A phenylalanine on one of the target's helices sits at the heart of this site, where side chains from the binder's first helix, third helix and a loop converge. The target is a HEAT repeat domain-containing protein from Candidatus Marinimicrobia, or possibly one domain of it, and the binder is a 67-residue minibinder.

Target sequence: MKRRTVTKAILTLLAVGMITGAVYPYAAEKHETIWLIKTLRSENLGMRVSTAQILAQNGEQKALKPLIRMLKKDVNDFARFSAAVALAQLGNINALDALKFSGRYDRNENVRSMAEDAIFEIKRSEVILALN

Starting design: MSEAEEERLLFEAMKVVLRAKFRAGASLEEAIRALQEILIEKGLEPYPYVVRALARNVRRAERRRRA

All structures and binding outcomes here are computed, not measured. Each mutant is made from the best design so far and compared with it.

The first mutant carries L54→M and V58→L in the binder's third helix, where L54 rests on target F81 and V58 only grazes target N110. Predicted affinity falls sharply. The mutant has no reliable placement on the target, so its contacts are unknown. The longer side chains may fit poorly there, but either edit could be responsible.

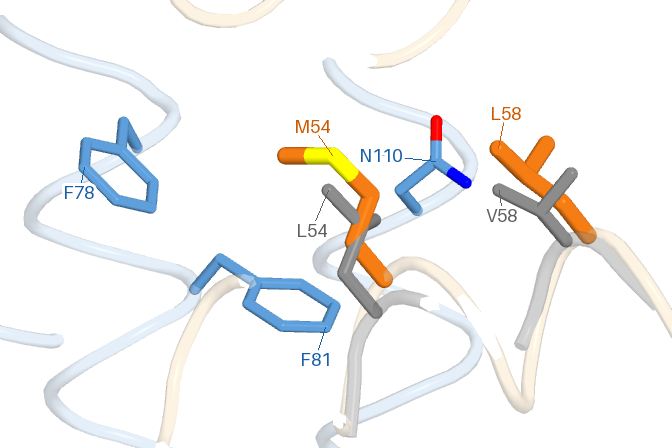
L54→M and V58→L laid onto the earlier pose near target F78, F81 and N110, with old side chains gray, new ones orange and target residues blue. Only one of the repeated predictions is pictured each time, with dashes for its possible hydrogen bonds; the text goes by what most predictions agree on, which may be fewer bonds.

Y47→K replaces a loop tyrosine that lies over target G46, V49 and F78, while R60→Q replaces a third-helix arginine that hydrogen-bonds to target S113 and forms a salt bridge with target D117. The pair comes out far behind in the prediction. No dependable bound structure emerges, plausibly because a flat packing surface and a charge pair are lost together.

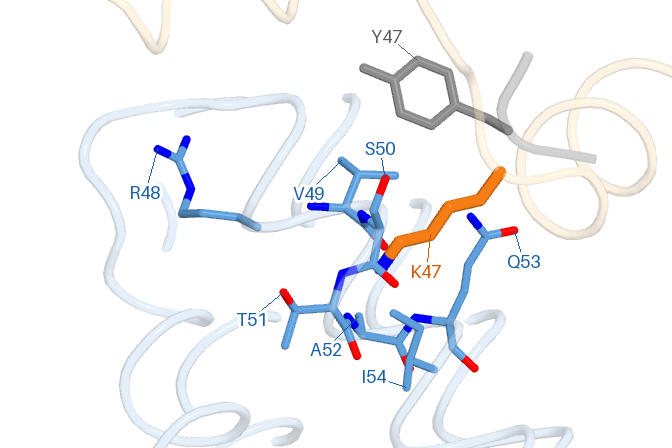
Y47→K laid onto the earlier pose, near target V49, S50 and Q53.

The next mutant combines F11→N with Y47→H. Binder F11 reaches from the first helix to target D77, F78, F81 and N110, and Y47 meets the same target F78 from the loop. These edits are predicted to destabilize the complex greatly. The binding geometry is uncertain, but smaller, more polar side chains are probably poor covers for the target's exposed rings.

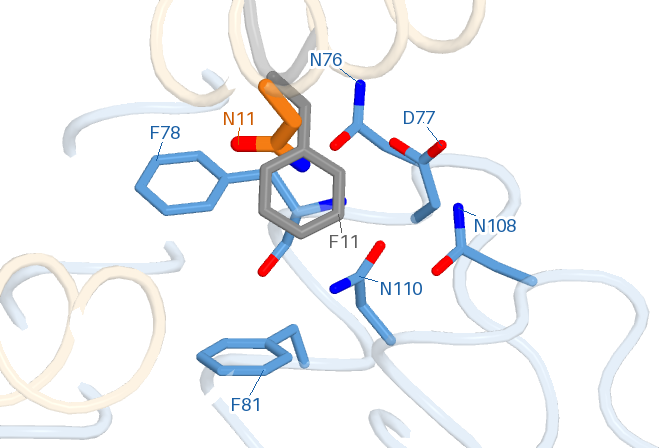
F11→N superimposed on the earlier pose, among target D77, F78, F81 and N110.

V50→L and R60→I both alter the third helix. V50 nestles among target Q53, F78, F81 and S82, with its backbone hydrogen-bonded to that glutamine, and R60 holds target S113 and D117. Predicted affinity falls, and the mutant cannot be placed with confidence. Leucine may crowd the valine's niche, and isoleucine cannot reproduce the arginine's polar bonds.

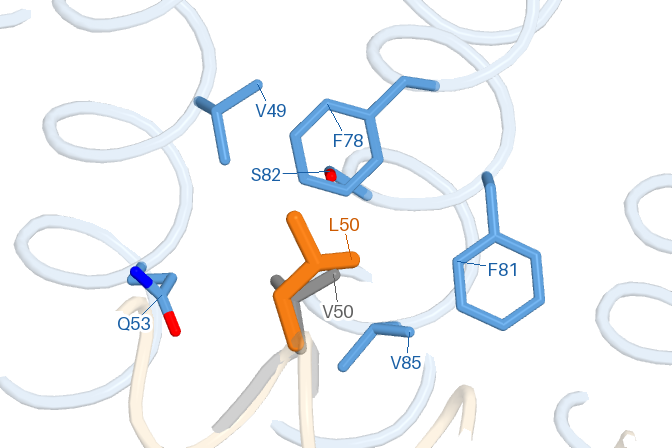
V50→L laid onto the earlier pose, with target Q53, F78, F81 and S82.

F11→Y adds a hydroxyl to the ring beside target F78 and F81, and Y47→V shortens the loop side chain over target G46, V49 and F78. In the prediction this mutant comes out far behind, without a trustworthy binding mode. The cost could come from burying a hydroxyl, from valine's short reach, or from both.

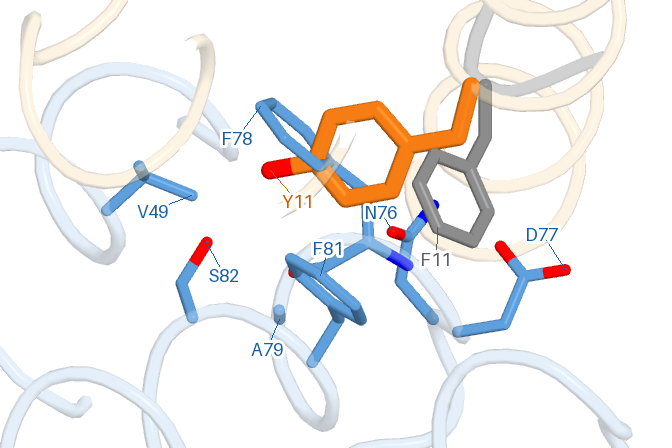
F11→Y overlaid on the earlier pose, near target D77, F78 and F81.

Two loop edits follow, L44→A and Y47→F. L44 has no lasting contact with the target, and Y47 covers target G46, V49 and F78. Predicted affinity rises, and both edits are carried forward. The binder shifts, with F47 on the same patch and A44 still making no steady contact. A ring without a hydroxyl may suit this nonpolar surface better, though this mutant does not separate the two edits.

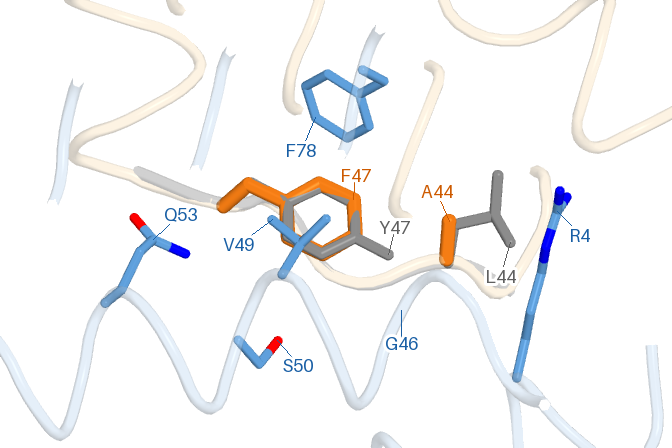
Y47→F and L44→A with target G46, V49 and F78, the old binder laid onto the new pose.

K15→L changes a first-helix lysine that both leans on target N110 and hydrogen-bonds to it. The edit is predicted to stabilize the complex and is kept. L15 still touches that asparagine without the hydrogen bond, and the binder moves so that its E12 no longer lies close to the like-charged target D77. Relief of that repulsion may contribute, as may the lower cost of shielding leucine from water.

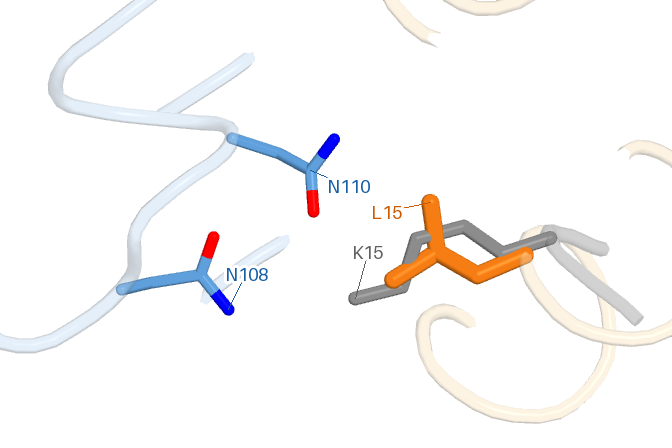
K15→L beside target N108 and N110.

E7→G removes a side chain earlier in the same helix. At this stage E7 lies against target L45, hydrogen-bonds to that residue's backbone, and uses its own backbone to bond to target N76. The mutant comes out behind in the prediction. G7 only brushes target N76 and F78, and the binder shifts, picking up contacts that include a salt bridge from its E3 to target R48. These apparently do not repay the lost contacts, and glycine may also loosen the helix.

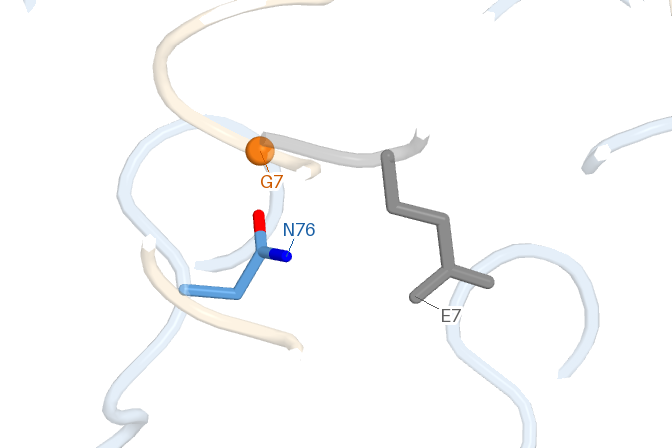
E7→G near target N76, the old binder laid onto the new pose.

V16→R and A61→R put arginines in the first and third helices, at positions with no steady target contact. The mutant comes out ahead in the prediction and becomes the best design so far. R16 makes no lasting contact, while R61 just reaches target E109, N110 and S113. As the binder resettles, its Y49 gains packing against target Q53 and its A53 leaves target F81. A positive charge near target E109 could help, but neither edit is tested alone.

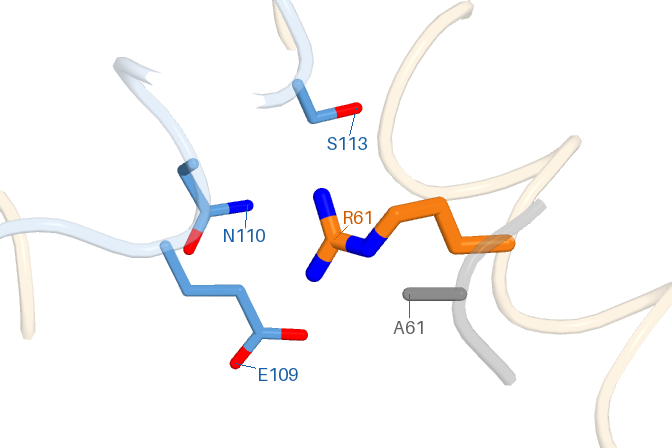
A61→R with target E109, N110 and S113.

Y49→R replaces a third-helix tyrosine that lies along target Q53, Q57 and Q89 and bonds through its backbone to the first of these. Predicted affinity falls steeply. R49 touches target Q53 and hydrogen-bonds to target Q89, but the backbone bond is gone. The shifted binder gains a salt bridge from its R8 to target D77, while its L10 and F11 lose target F78 and F81, respectively. New polar contacts seem a poor exchange for packing on those rings.

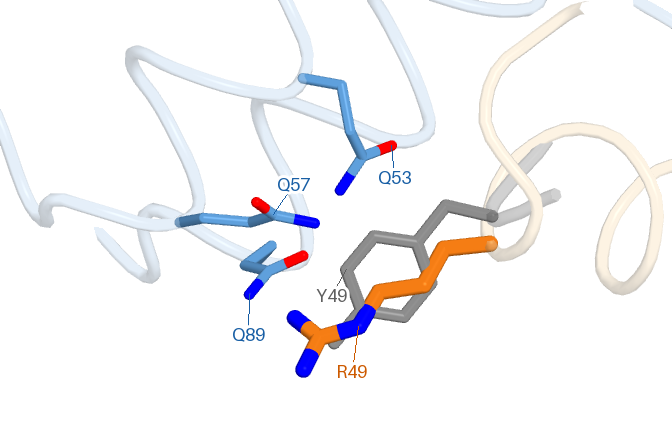
Y49→R alongside target Q53, Q57 and Q89.

I40→F changes a second-helix residue with no regular target partner, and V50→M changes the valine tucked among target Q53, F78, F81 and S82. Together they are predicted to destabilize the complex severely. M50 touches target V49, Q53, F78 and V85, but loses target F81 and S82 and the backbone hydrogen bond. Binder F47 also leaves target G46. Methionine is probably too long for the niche, although F40 could separately disturb the binder's fold.

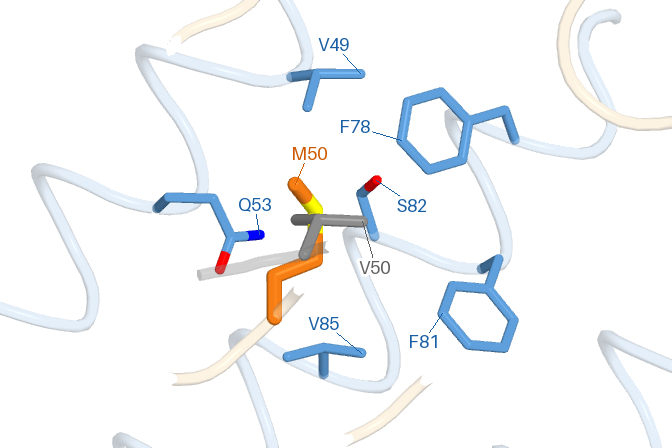
V50→M amid target V49, Q53, F78, F81, S82 and V85.

M14→I alters a first-helix methionine that presses on target F78. This single edit comes out far behind in the prediction. I14 still touches the same ring, so the contacts do not explain the result. One possibility is that isoleucine, branched next to the backbone, cannot adopt the shape that flexible methionine takes here.

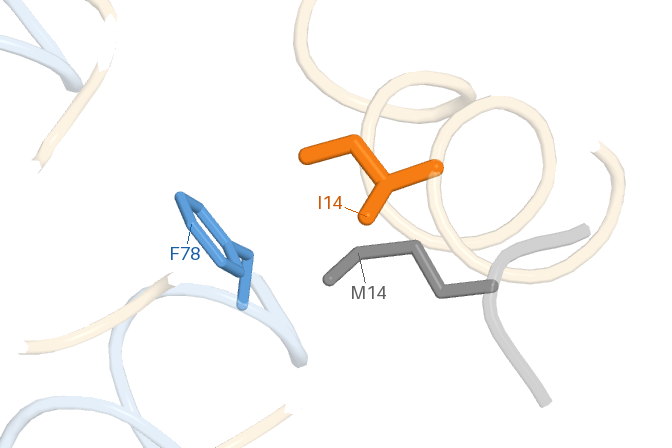
M14→I next to target F78.

L54→F puts an aromatic ring where the third-helix leucine meets target F81. Predicted affinity falls. F54 reaches both target F81 and N110, and binder R61 gains a hydrogen bond to the latter. However, the pose changes, and the first helix loses the links from its E7, L10 and L15 to target N76, F78 and N110, respectively. The larger ring may wedge that helix away.

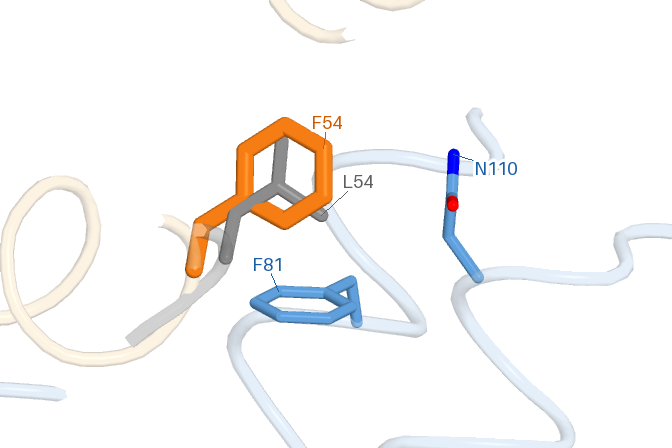
L54→F with target F81 and N110.

M14→L and V50→G change two neighbors of target F78, of which the valine also touches target Q53, F81 and S82. A large fall in predicted affinity follows, and no reliable complex is modelled. Glycine probably leaves a cavity and weakens the third helix, while the effect of leucine cannot be separated out.

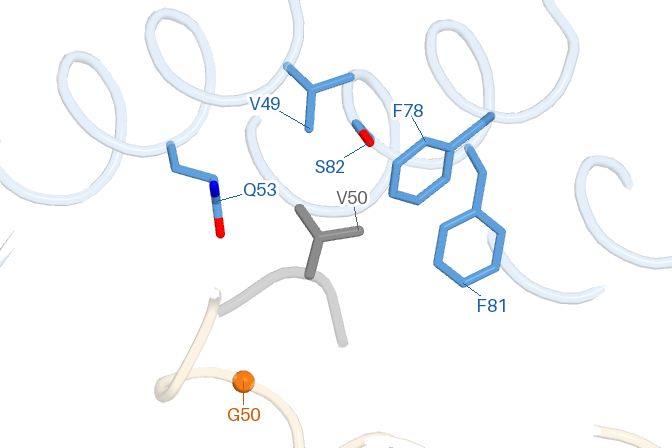
V50→G laid onto the earlier pose, among target Q53, F78, F81 and S82.

A44→L returns the starting residue to a loop position where alanine makes no steady target contact. The reversal comes out ahead in the prediction and is retained. Leucine makes no such contact either, so the interface offers no explanation, though it may support the loop from within the binder. The result also suggests that Y47→F drove the earlier paired gain.

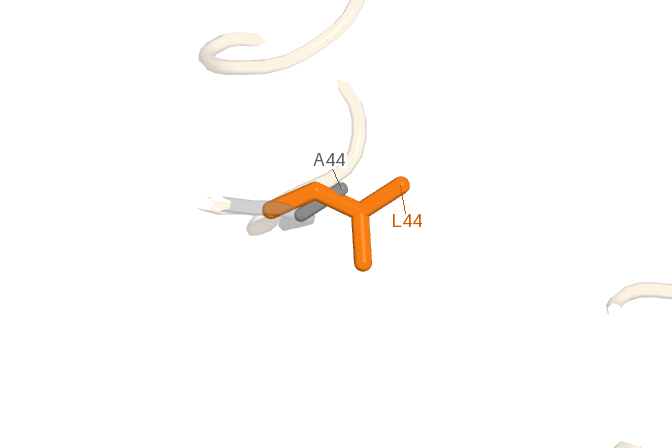
A44→L, with no target residue close enough to be drawn.

L15→W enlarges the first-helix side chain resting on target N110. The edit is predicted to destabilize the complex. W15 keeps that contact and the third helix gains some packing, but binder R19 loses a salt bridge to target E109, and binder E7 and Y49 lose hydrogen bonds to target L45 and Q53, respectively. The bulky indole may tilt the binder enough to strain these polar links.

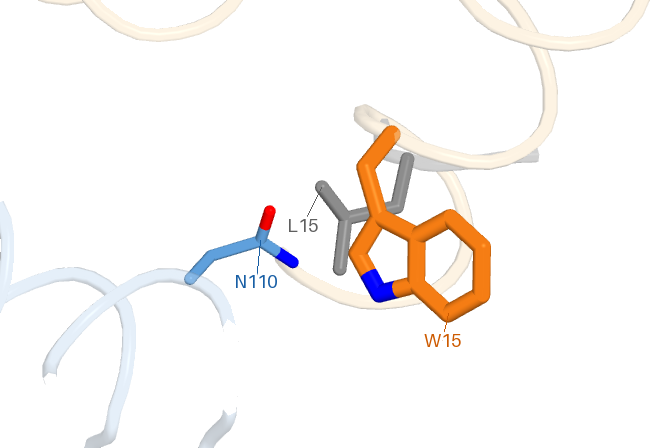
L15→W beside target N110.

F47→T replaces the loop ring over target G46, V49 and F78, and R61→N replaces an arginine that by now forms a salt bridge with target E109. Predicted affinity falls a long way. T47 touches only target S50, and N61 merely skims target N110 and S113. Binder L10 also leaves target F78, and hydrogen bonds to target S50 and Q53 disappear. Uncovering the nonpolar patch and breaking the charge pair could both contribute.

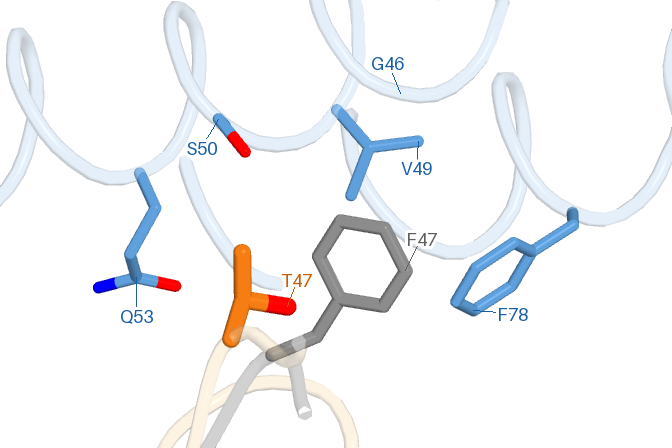
F47→T near target G46, V49, S50 and F78.

V17→T changes a first-helix residue without a steady target contact. It comes with Y49→L, at a tyrosine that now lies on target V85 and Q89 and bonds through its backbone to target Q53. Predicted affinity rises, and both edits join the best design so far. L49 preserves the backbone bond and sits against target Q53 and V85, and binder V50 now reaches target V85 too. Compact leucine may let the helix seat more closely, although a contribution from T17 cannot be excluded.

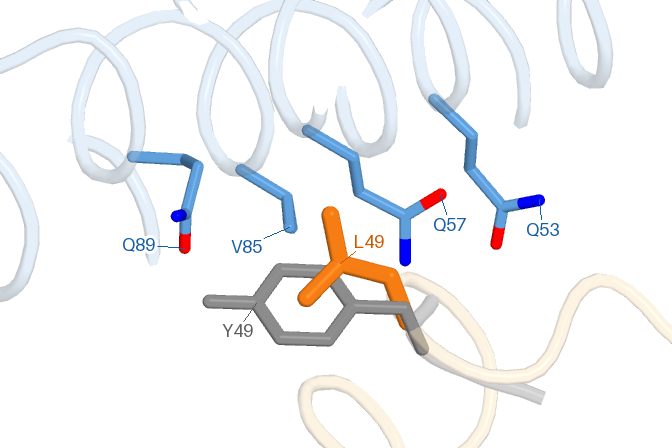
Y49→L with target Q53, Q57, V85 and Q89.

E7→A trims the glutamate that contacts target L45 and N76, while A53→W enlarges a third-helix alanine facing target V85. The mutant comes out far behind in the prediction, with no convincing bound arrangement. There is probably too little room for tryptophan, and shortening E7 may add to the cost.

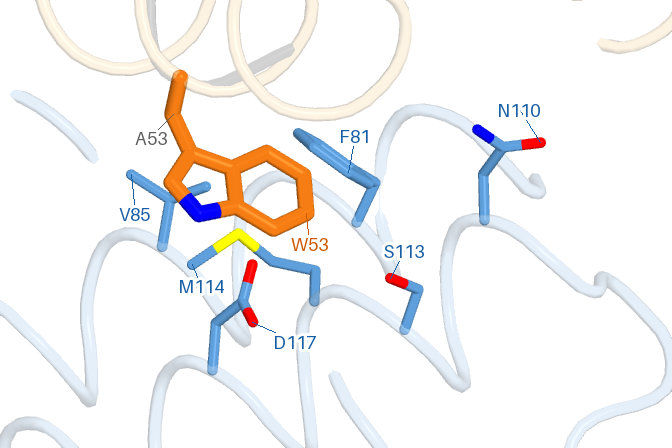
A53→W laid onto the earlier pose, near target F81, V85 and M114.

The best design overall carries K15→L, V16→R, V17→T, Y47→F, Y49→L and A61→R, with L44 restored. It comes out far ahead of the starting design in the prediction, and its interface is modelled with confidence.

Final design: MSEAEEERLLFEAMLRTLRAKFRAGASLEEAIRALQEILIEKGLEPFPLVVRALARNVRRRERRRRA

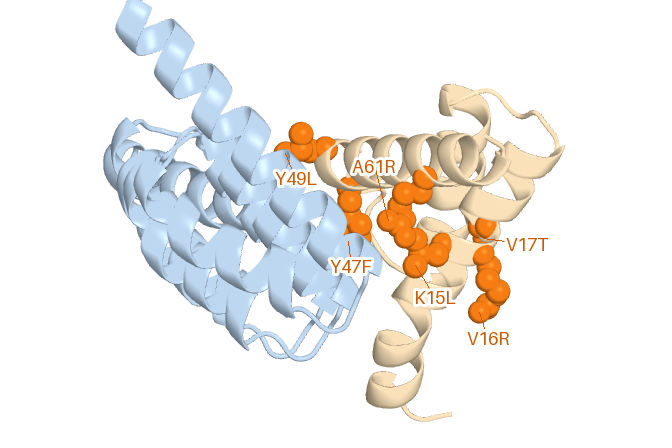
The whole final complex, with the target pale blue, the binder pale orange and side chains that differ from the start as orange spheres.

The predictions favor a close-fitting nonpolar cover over target F78 and F81, extending to target V49 and V85. On the binder this means phenylalanines at 11 and 47, methionine at 14, valine at 50, alanine at 53, and leucines at 10, 49 and 54, with another leucine at 15 against target N110. Polar contacts surround this center. The backbone of binder L49 and V50 bonds to target Q53, the backbone of binder E7 to target N76, binder E45 to target S50, and binder N57 to target N110 and S113. Binder arginines at 60 and 61 pair with target D117 and E109, respectively.

Among single edits to the binder, the predictions disfavor glycine at 7, isoleucine at 14, arginine at 49, tryptophan at 15 and phenylalanine at 54. Paired edits argue, less directly, against losing the six-membered ring at 47, adding polarity at 11, resizing 50, enlarging 53 or giving up the arginines at 60 and 61. Overall, predicted affinity is best served by edits that preserve both the packing around the two target phenylalanines and the backbone hydrogen bonds to target Q53.